# Side-chain changes in a minibinder against single-stranded DNA-binding protein

The target, single-stranded DNA-binding protein: MTAIKQYVLTHDFSYEIVVDVDHDILTDDKLCELVRFWSEGEAYIEQHGPLQAFLKLFAARFFAASVEALSPKDAFNAGRIEGFPAVDGSSGLSVVDYDEFSFEADDIDVFEI

The starting binder, 78 residues long: SKEERAALEALLEELRAEYKVHRDKAKAERKALVASLKASGKFTDKQIKRKEEELRGQQKGESKRLMLAIRDVQKALN

Predicted structure:
Amino acid sequence: MTAIKQYVLTHDFSYEIVVDVDHDILTDDKLCELVRFWSEGEAYIEQHGPLQAFLKLFAARFFAASVEALSPKDAFNAGRIEGFPAVDGSSGLSVVDYDEFSFEADDIDVFEI
Amino acid sequence: SKEERAALEALLEELRAEYKVHRDKAKAERKALVASLKASGKFTDKQIKRKEEELRGQQKGESKRLMLAIRDVQKALN
């Protein structure tokens, strides 16, 4: 199991996604390919390296999906999330656990200015 | 040196273990809080979520300390 490593991806040290990455499948070349899908991808790889670049972009999209959908994992696994692989391990990325992140209408305060 | 690298690797292993213990404990504490609040019947789902977020905020400092320590040791090993 030396190729599979676990990472915690955090928003401000408060909300976490825990992932397993199979580095035999998500090689540096594959990670670069995934990141280059995005217009700033090459610069992001240069700044952070392929793994960090990918995981940062993935985490941002995963949190956004958790706001948009009842099941962000299902959205990724059904192919509804453009530019990212499935998160069930089949493509080398597995979401093991995550904190739900949501915006509720009742949390919105309205003030006239 | 070889000795310095071995010491850093041991520290990294200890920090990772400490982080996993903290993470498991923090999640258990949040789960227990939510279960207790639900069982009381006194709180809406929204109120329970807010109280869980407050606890998460209280747990944030230790998470940050451990994650940053892990990052610093990993950086020193590279």

The site spans the target's strand residues Gln6, Val8, Thr10, Ser14 to Glu16, Val18 and Asp97 to Asp99, loop residues Asp12, Phe13, Glu104 and Asp109, and helical Asp106 and Asp107. All structures and binding effects here are computed, not measured.

Each step changes the best binder so far, called the reference. The first reference is the starting design, which has no reliable placement on the target.

## Step 1

The binder takes asparagine in place of Lys27 on helix 1 and, on helix 2, threonine in place of Lys49, methionine in place of Glu53 and tryptophan in place of Met67. The old residues have no assignable contacts.

Computed for these changes: weaker binding. The variant also lacks a reliable placement, so contacts cannot explain the result. The reference stands.

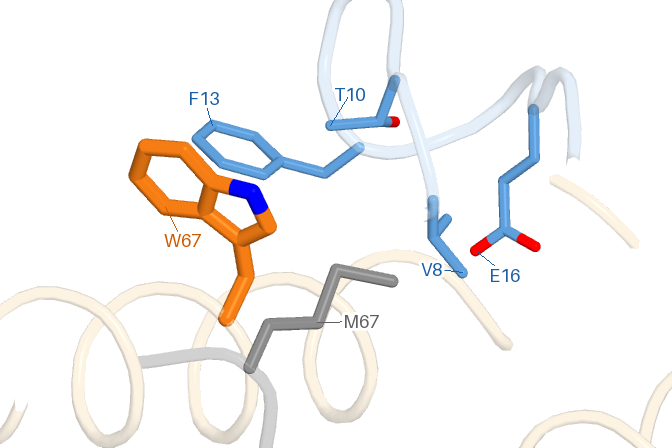
Tryptophan (orange) in place of Met67 (gray), with target Val8, Thr10, Phe13 and Glu16 (blue). The close-ups each come from a single predicted structure, whose polar contacts are dashed; the text counts only contacts that most of the models share.

## Step 2

Helix 2 takes arginine in place of both Lys49 and Lys60, neither of which has defined contacts.

As a result, predicted affinity increases, and this design becomes the reference. Arg49 lies against target Glu104 and forms a salt bridge with Asp107. Arg60 pairs with target Asp12, hydrogen-bonds to its backbone and touches Phe13. Arginine's broad guanidinium group may hold acidic partners better than lysine's amine at one or both positions.

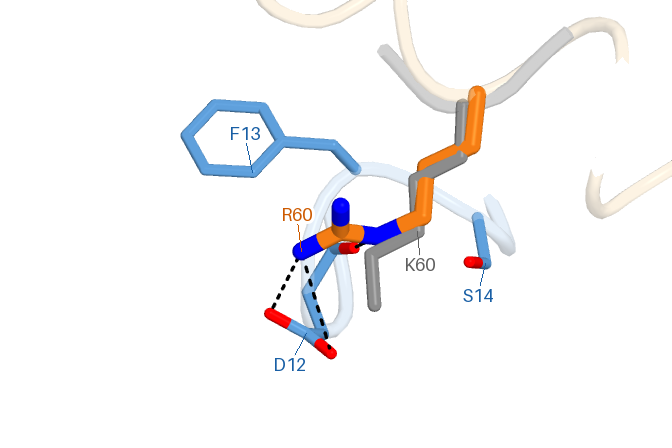
Arginine in place of Lys60, with target Asp12, Phe13 and Ser14.

## Step 3

Helix 2 takes isoleucine in place of Arg56, glutamine in place of Lys64, phenylalanine in place of Met67 and isoleucine in place of Leu68. Arg56 contacts target Ser14, Tyr15 and Asp99. The others touch target Phe13, with Met67 also reaching Thr10 and Glu16.

Introduced together, these changes severely compromise predicted affinity. No clear binding mode remains, possibly because isoleucine cannot reproduce Arg56's polar bonds.

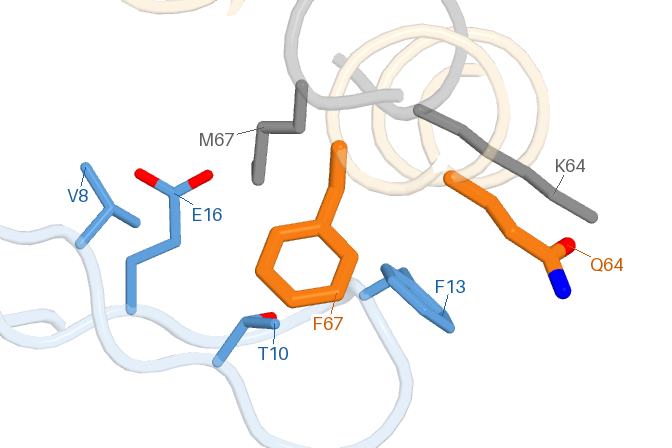
Phenylalanine in place of Met67 and glutamine in place of Lys64, with target Val8, Thr10, Phe13 and Glu16.

## Step 4

The changes are histidine in place of Tyr19 and valine in place of Arg56. Tyr19, on helix 1, touches target Val8 and hydrogen-bonds to Glu16, while Arg56 bonds to the backbone of target Ser14.

Our model estimates that the pair greatly diminishes binding. The complex becomes uncertain, perhaps because both replacements are too short to reach those partners.

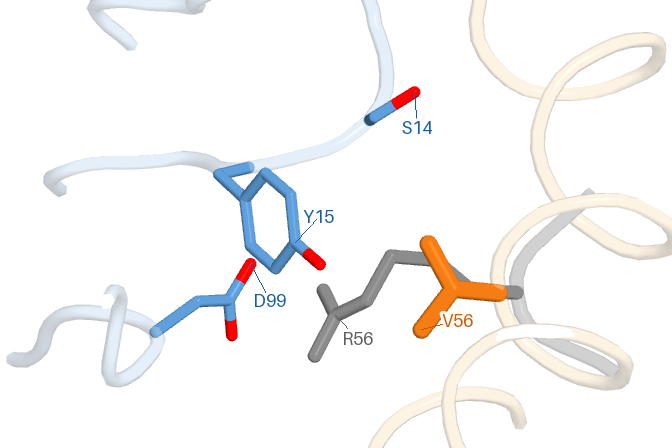
Valine in place of Arg56, with target Ser14, Tyr15 and Asp99.

## Step 5

Helix 2 takes tyrosine in place of Lys46, lysine in place of Arg49, isoleucine in place of Lys64 and tryptophan in place of Leu68. Lys46 bonds to the backbone of target Asp106, Arg49 engages target Glu104 and Asp107, and the other two touch target Phe13.

Of note, this set sharply weakens predicted affinity, leaving no dependable placement. A poorer grip on the target's acidic stretch is a plausible cause.

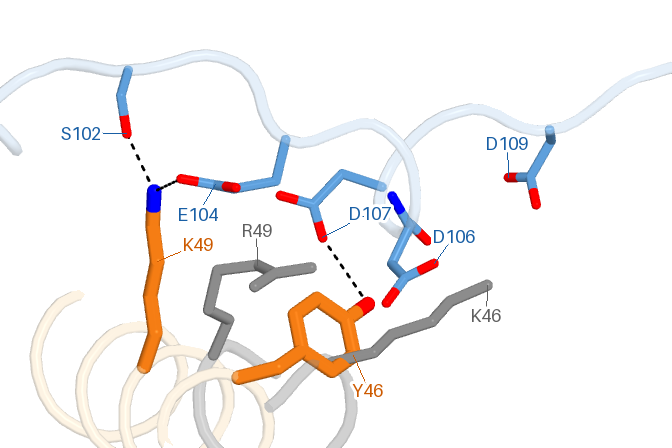
Lysine in place of Arg49 and tyrosine in place of Lys46, with target Glu104, Asp106, Asp107 and Asp109.

## Step 6

This step puts glutamine in place of Arg23, which rests on target Val18 from helix 1, and isoleucine in place of Arg60, which engages target Asp12 and Phe13.

Computed for the pair: much weaker binding. The interface is unresolved, and removing positive charge opposite an acidic surface may be responsible.

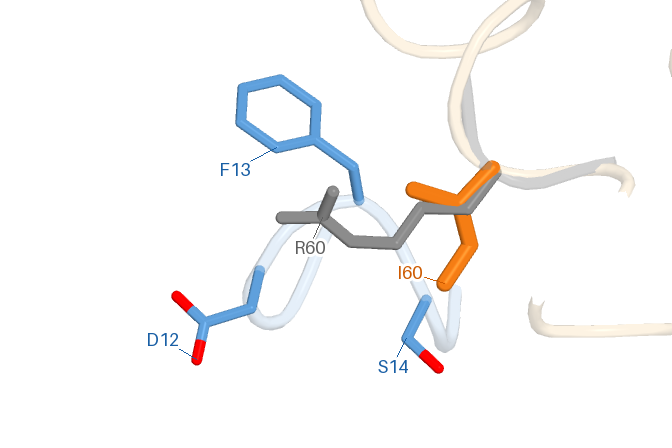
Isoleucine in place of Arg60, with target Asp12, Phe13 and Ser14.

## Step 7

The binder takes leucine in place of both Lys27 and Arg60, which form salt bridges with target Asp97 and Asp12 respectively.

As a result, modelled affinity decreases steeply, and the binder has no settled position. Leucine offers a carboxylate neither charge nor a side-chain hydrogen bond, which probably matters at one or both sites.

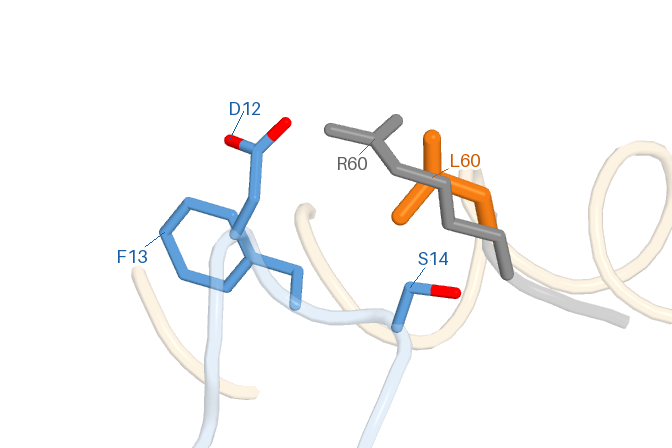
Leucine in place of Arg60, with target Asp12, Phe13 and Ser14.

## Step 8

The changes are aspartate in place of Arg23, glutamine in place of Arg30 on helix 1, serine in place of Glu53 and phenylalanine in place of Lys64. The old residues contact target Val18, Asp99, Tyr15 and Phe13 respectively.

Introduced into the binder, they give a predicted affinity that is badly compromised, with no trustworthy complex. Losing Arg30's salt bridge while adding negative charge near target acids probably contributes.

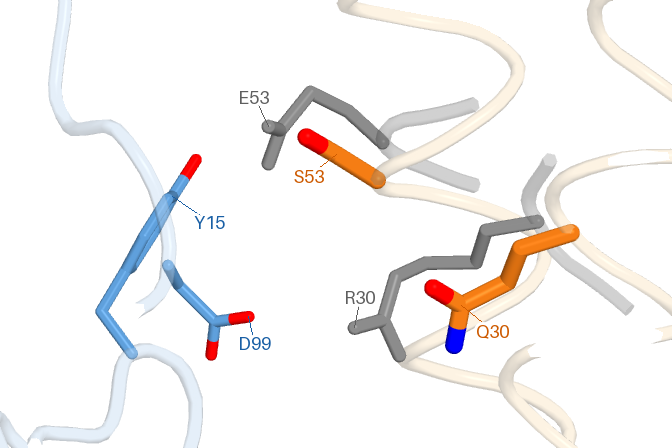
Serine in place of Glu53 and glutamine in place of Arg30, overlaid on the reference pose, with target Tyr15 and Asp99.

## Step 9

The binder takes alanine in place of both Lys27 and Arg56, the salt-bridge partners of target Asp97 and Asp99.

Our model estimates that this strongly diminishes binding, and it cannot place the binder reliably. Methyl groups cannot replace either bridge, suggesting that this acidic strand needs long, charged partners.

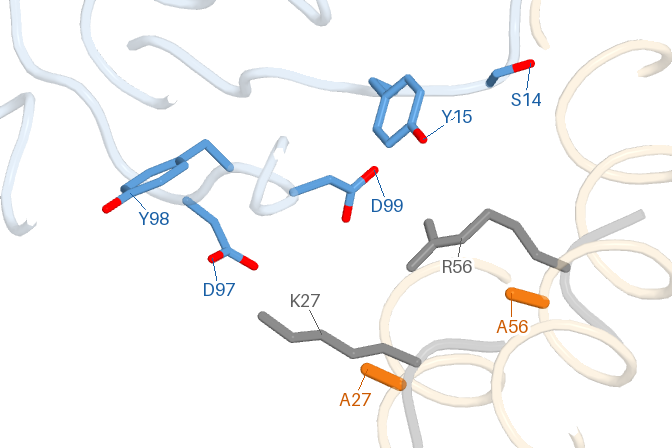
Alanine in place of Arg56 and Lys27, with target Ser14, Tyr15 and Asp97 to Asp99.

## Step 10

This step puts histidine in place of Tyr19, lysine in place of Arg23, phenylalanine in place of Arg49 and glutamine in place of Glu53. The first two old residues reach target Val8, Glu16 and Val18 between them. Arg49 pairs with target Asp107, and Glu53 hydrogen-bonds to target Tyr15.

The prediction to note is a large loss of affinity. New contacts are uncertain, but an uncharged ring at position 49 seems poorly suited to its acidic neighbours.

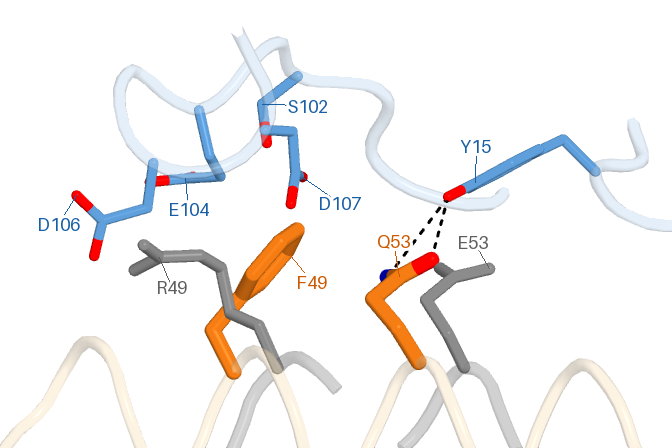
Phenylalanine in place of Arg49 and glutamine in place of Glu53, with target Tyr15, Glu104 and Asp107.

## Step 11

The changes are tyrosine in place of Arg23, aspartate in place of Glu53, glutamate in place of Arg56 and methionine in place of Leu68. The old residues' target partners include Val18, Tyr15, Asp99 and Phe13 respectively.

Computed for this set: far weaker binding, without a defined interface. Reversing the charge at position 56 may turn attraction to target Asp99 into repulsion.

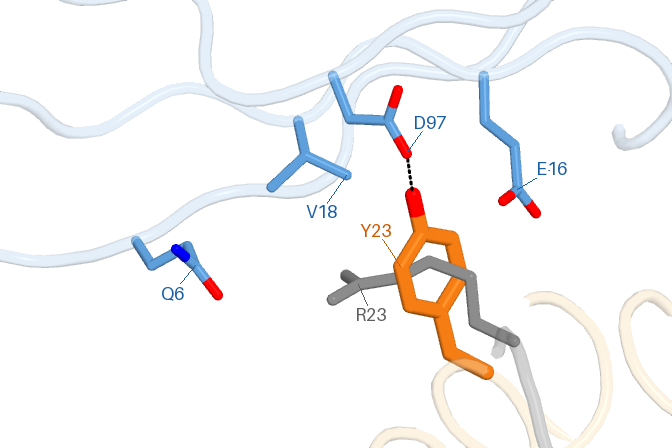
Tyrosine in place of Arg23, with target Gln6, Glu16, Val18 and Asp97.

## Step 12

Helix 2 takes glycine in place of Glu53, which bonds to target Tyr15, and tyrosine in place of Arg60, which pairs with target Asp12.

As a result, expected affinity falls sharply, and the placement becomes unclear. Glycine may loosen the helix, while tyrosine lacks a charge to complement the aspartate.

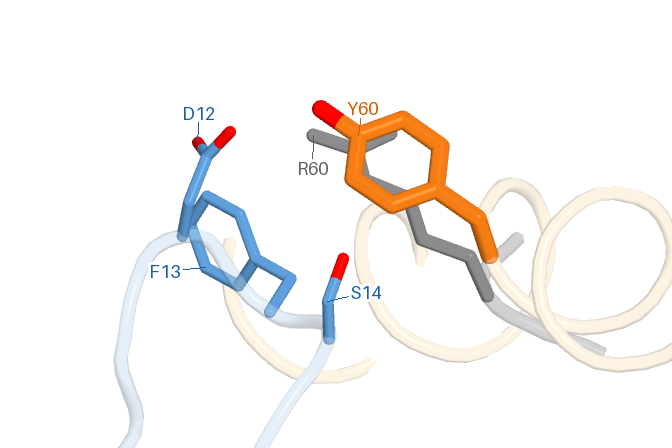
Tyrosine in place of Arg60, with target Asp12, Phe13 and Ser14.

## Step 13

The binder takes threonine in place of Lys20, a helix 1 residue without lasting target contact, and tryptophan in place of Arg56, which lies along target Ser14 and Tyr15.

Introduced together, they heavily compromise modelled affinity, and no convincing complex emerges. Position 56 is the likelier cause, since aromatic bulk cannot mimic arginine's charged tip.

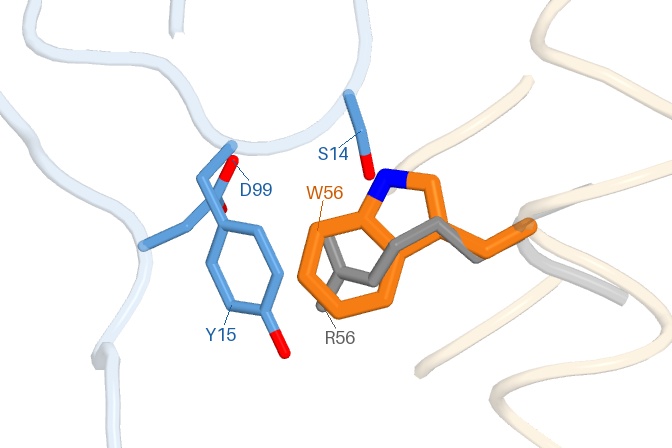
Tryptophan in place of Arg56, with target Ser14, Tyr15 and Asp99.

## Step 14

This step puts glutamate in place of Lys20, asparagine in place of Lys27, lysine in place of Arg56 and histidine in place of Ser63. Lys20 has no regular partner, Lys27 and Arg56 pair with target Asp97 and Asp99, and Ser63 grazes target Phe13 and Glu16.

Our model estimates greatly diminished binding, with uncertain geometry. Charge alone may be insufficient at position 56, although the less positive helix 1 could equally be responsible.

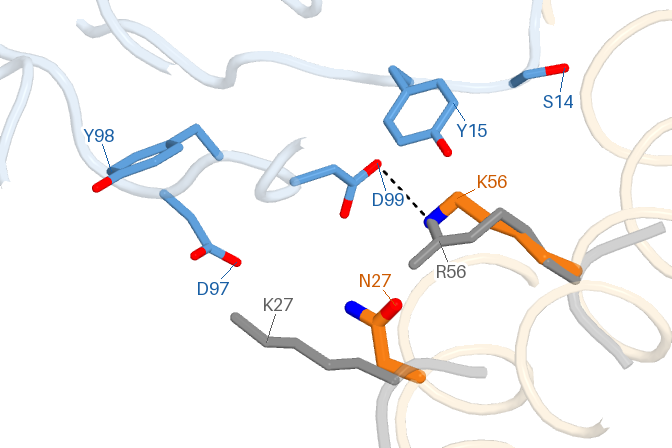
Lysine in place of Arg56 and asparagine in place of Lys27, with target Ser14, Tyr15 and Asp97 to Asp99.

## Step 15

The reference, still from step 2, takes arginine in place of Lys46, lysine in place of Ser63, isoleucine in place of Lys64 and phenylalanine in place of Met67. Lys46 contacts target Asp106, and the others border target Phe13, Ser63 only faintly.

Of note, the set greatly improves predicted affinity and becomes the reference. Arg46 keeps the backbone bond to target Asp106, lies against Asp107 and adds a salt bridge to Asp109. Lys63 pairs with target Glu16 and joins Ile64 and Phe67 around target Phe13, which Arg60 and Leu68 no longer touch. Position 67 loses target Thr10 and Glu16, while Tyr19 gains packing against that glutamate.

The new salt bridges and nonpolar surroundings for the target's ring plausibly help. Ile64 and Phe67 each appear in an earlier losing set, so neither guarantees a gain.

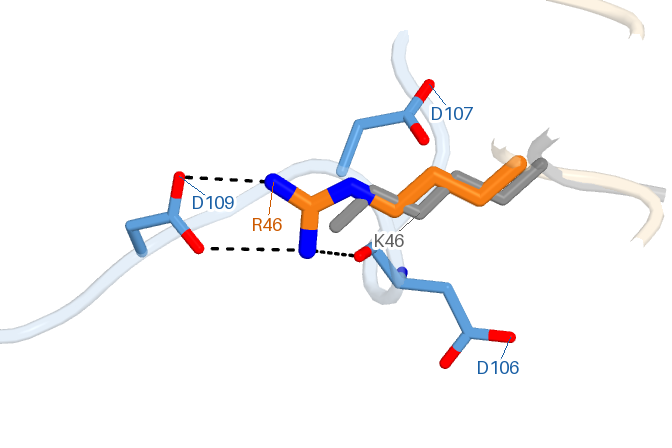
Arginine in place of Lys46, with target Asp106, Asp107 and Asp109.

## Step 16

The changes are lysine in place of Glu18 and leucine in place of Lys20 on helix 1, with lysine in place of Arg60 and methionine in place of Arg71 on helix 2. Glu18 and Arg71 lack persistent target contacts, Lys20 brushes target Gln6, and Arg60 bonds to target Asp12 and Ser14.

Computed for these changes: tighter binding, and all are carried forward. Lys60 keeps the backbone bond to target Asp12 and touches Phe13, but loses the salt bridge and the Ser14 bond. Leu20 skims target Gln6 and Val8, while Lys18 and Met71 find no steady partner. Target Asp99 switches from binder Arg56 to Arg23, and Lys63 gains a bond to the backbone of target Phe13.

These mixed shifts do not clearly explain the gain. Tolerance of Lys60 does hint that Arg49 matters more in step 2.

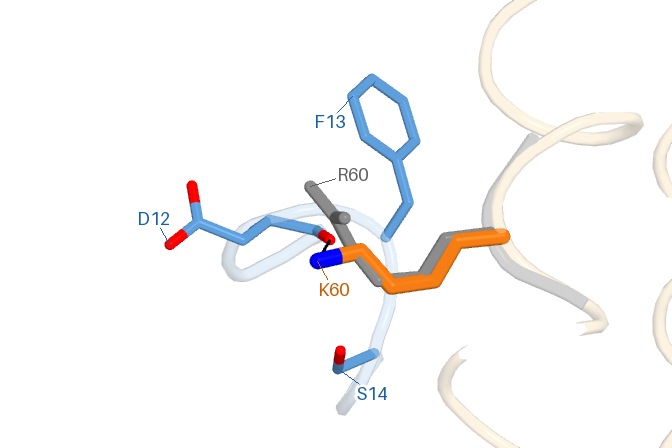
Lysine in place of Arg60, with target Asp12, Phe13 and Ser14.

## Step 17

The binder takes lysine in place of Tyr19, serine in place of Leu20, lysine in place of Arg46 and tyrosine in place of Lys63. Tyr19 and Lys63 both engage target Phe13 and Glu16, Leu20 grazes target Gln6 and Val8, and Arg46 pairs with target Asp109.

As a result, predicted affinity decreases greatly, and the reference stands. No firm placement survives, perhaps because target Glu16 and Phe13 lose established partners from both helices.

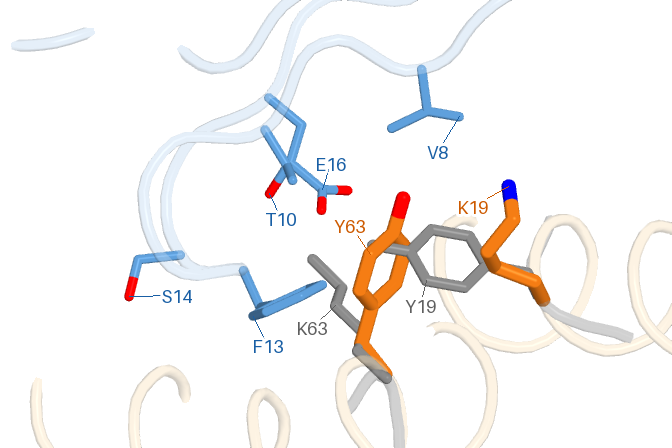
Tyrosine in place of Lys63 and lysine in place of Tyr19, overlaid on the reference pose, with target Val8, Phe13 and Glu16.

## The resulting design

The best design, from step 16, has a confidently modelled interface and is predicted to bind far better than the start: SKEERAALEALLEELRAKYLVHRDKAKAERKALVASLKASGKFTDRQIRRKEEELRGQQKGEKIRLFLAIMDVQKALN

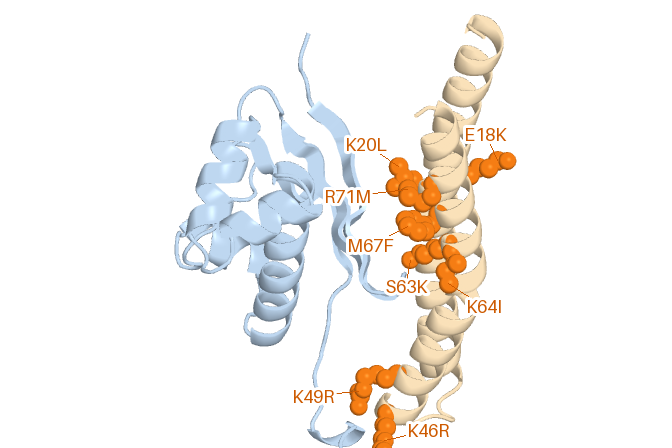
The whole final complex, with the target pale blue, the binder pale orange and side chains that differ from the start as orange spheres.

## What this target wants

The predictions favor long, positive side chains facing the target's acids. Binder Arg46 and Arg49 cover target Glu104 to Asp109, Arg23 and Lys27 meet target Asp97 and Asp99, and Arg23 and Lys63 pair with target Glu16. Arg56 and either lysine or arginine at position 60 bond to the target backbone at Ser14 and Asp12.

They also favor aromatic and aliphatic groups around target Phe13, supplied by binder Tyr19, Ile64 and Phe67, with hydrogen bonds from Tyr19 to target Glu16 and from Glu53 to target Tyr15.

Because every step combines changes, single-position preferences remain inferences. With that limit, the predictions argue against replacing binder Tyr19, Glu53, Arg49 or Arg56, even conservatively, and against neutral or acidic side chains at positions 23, 27 and 60.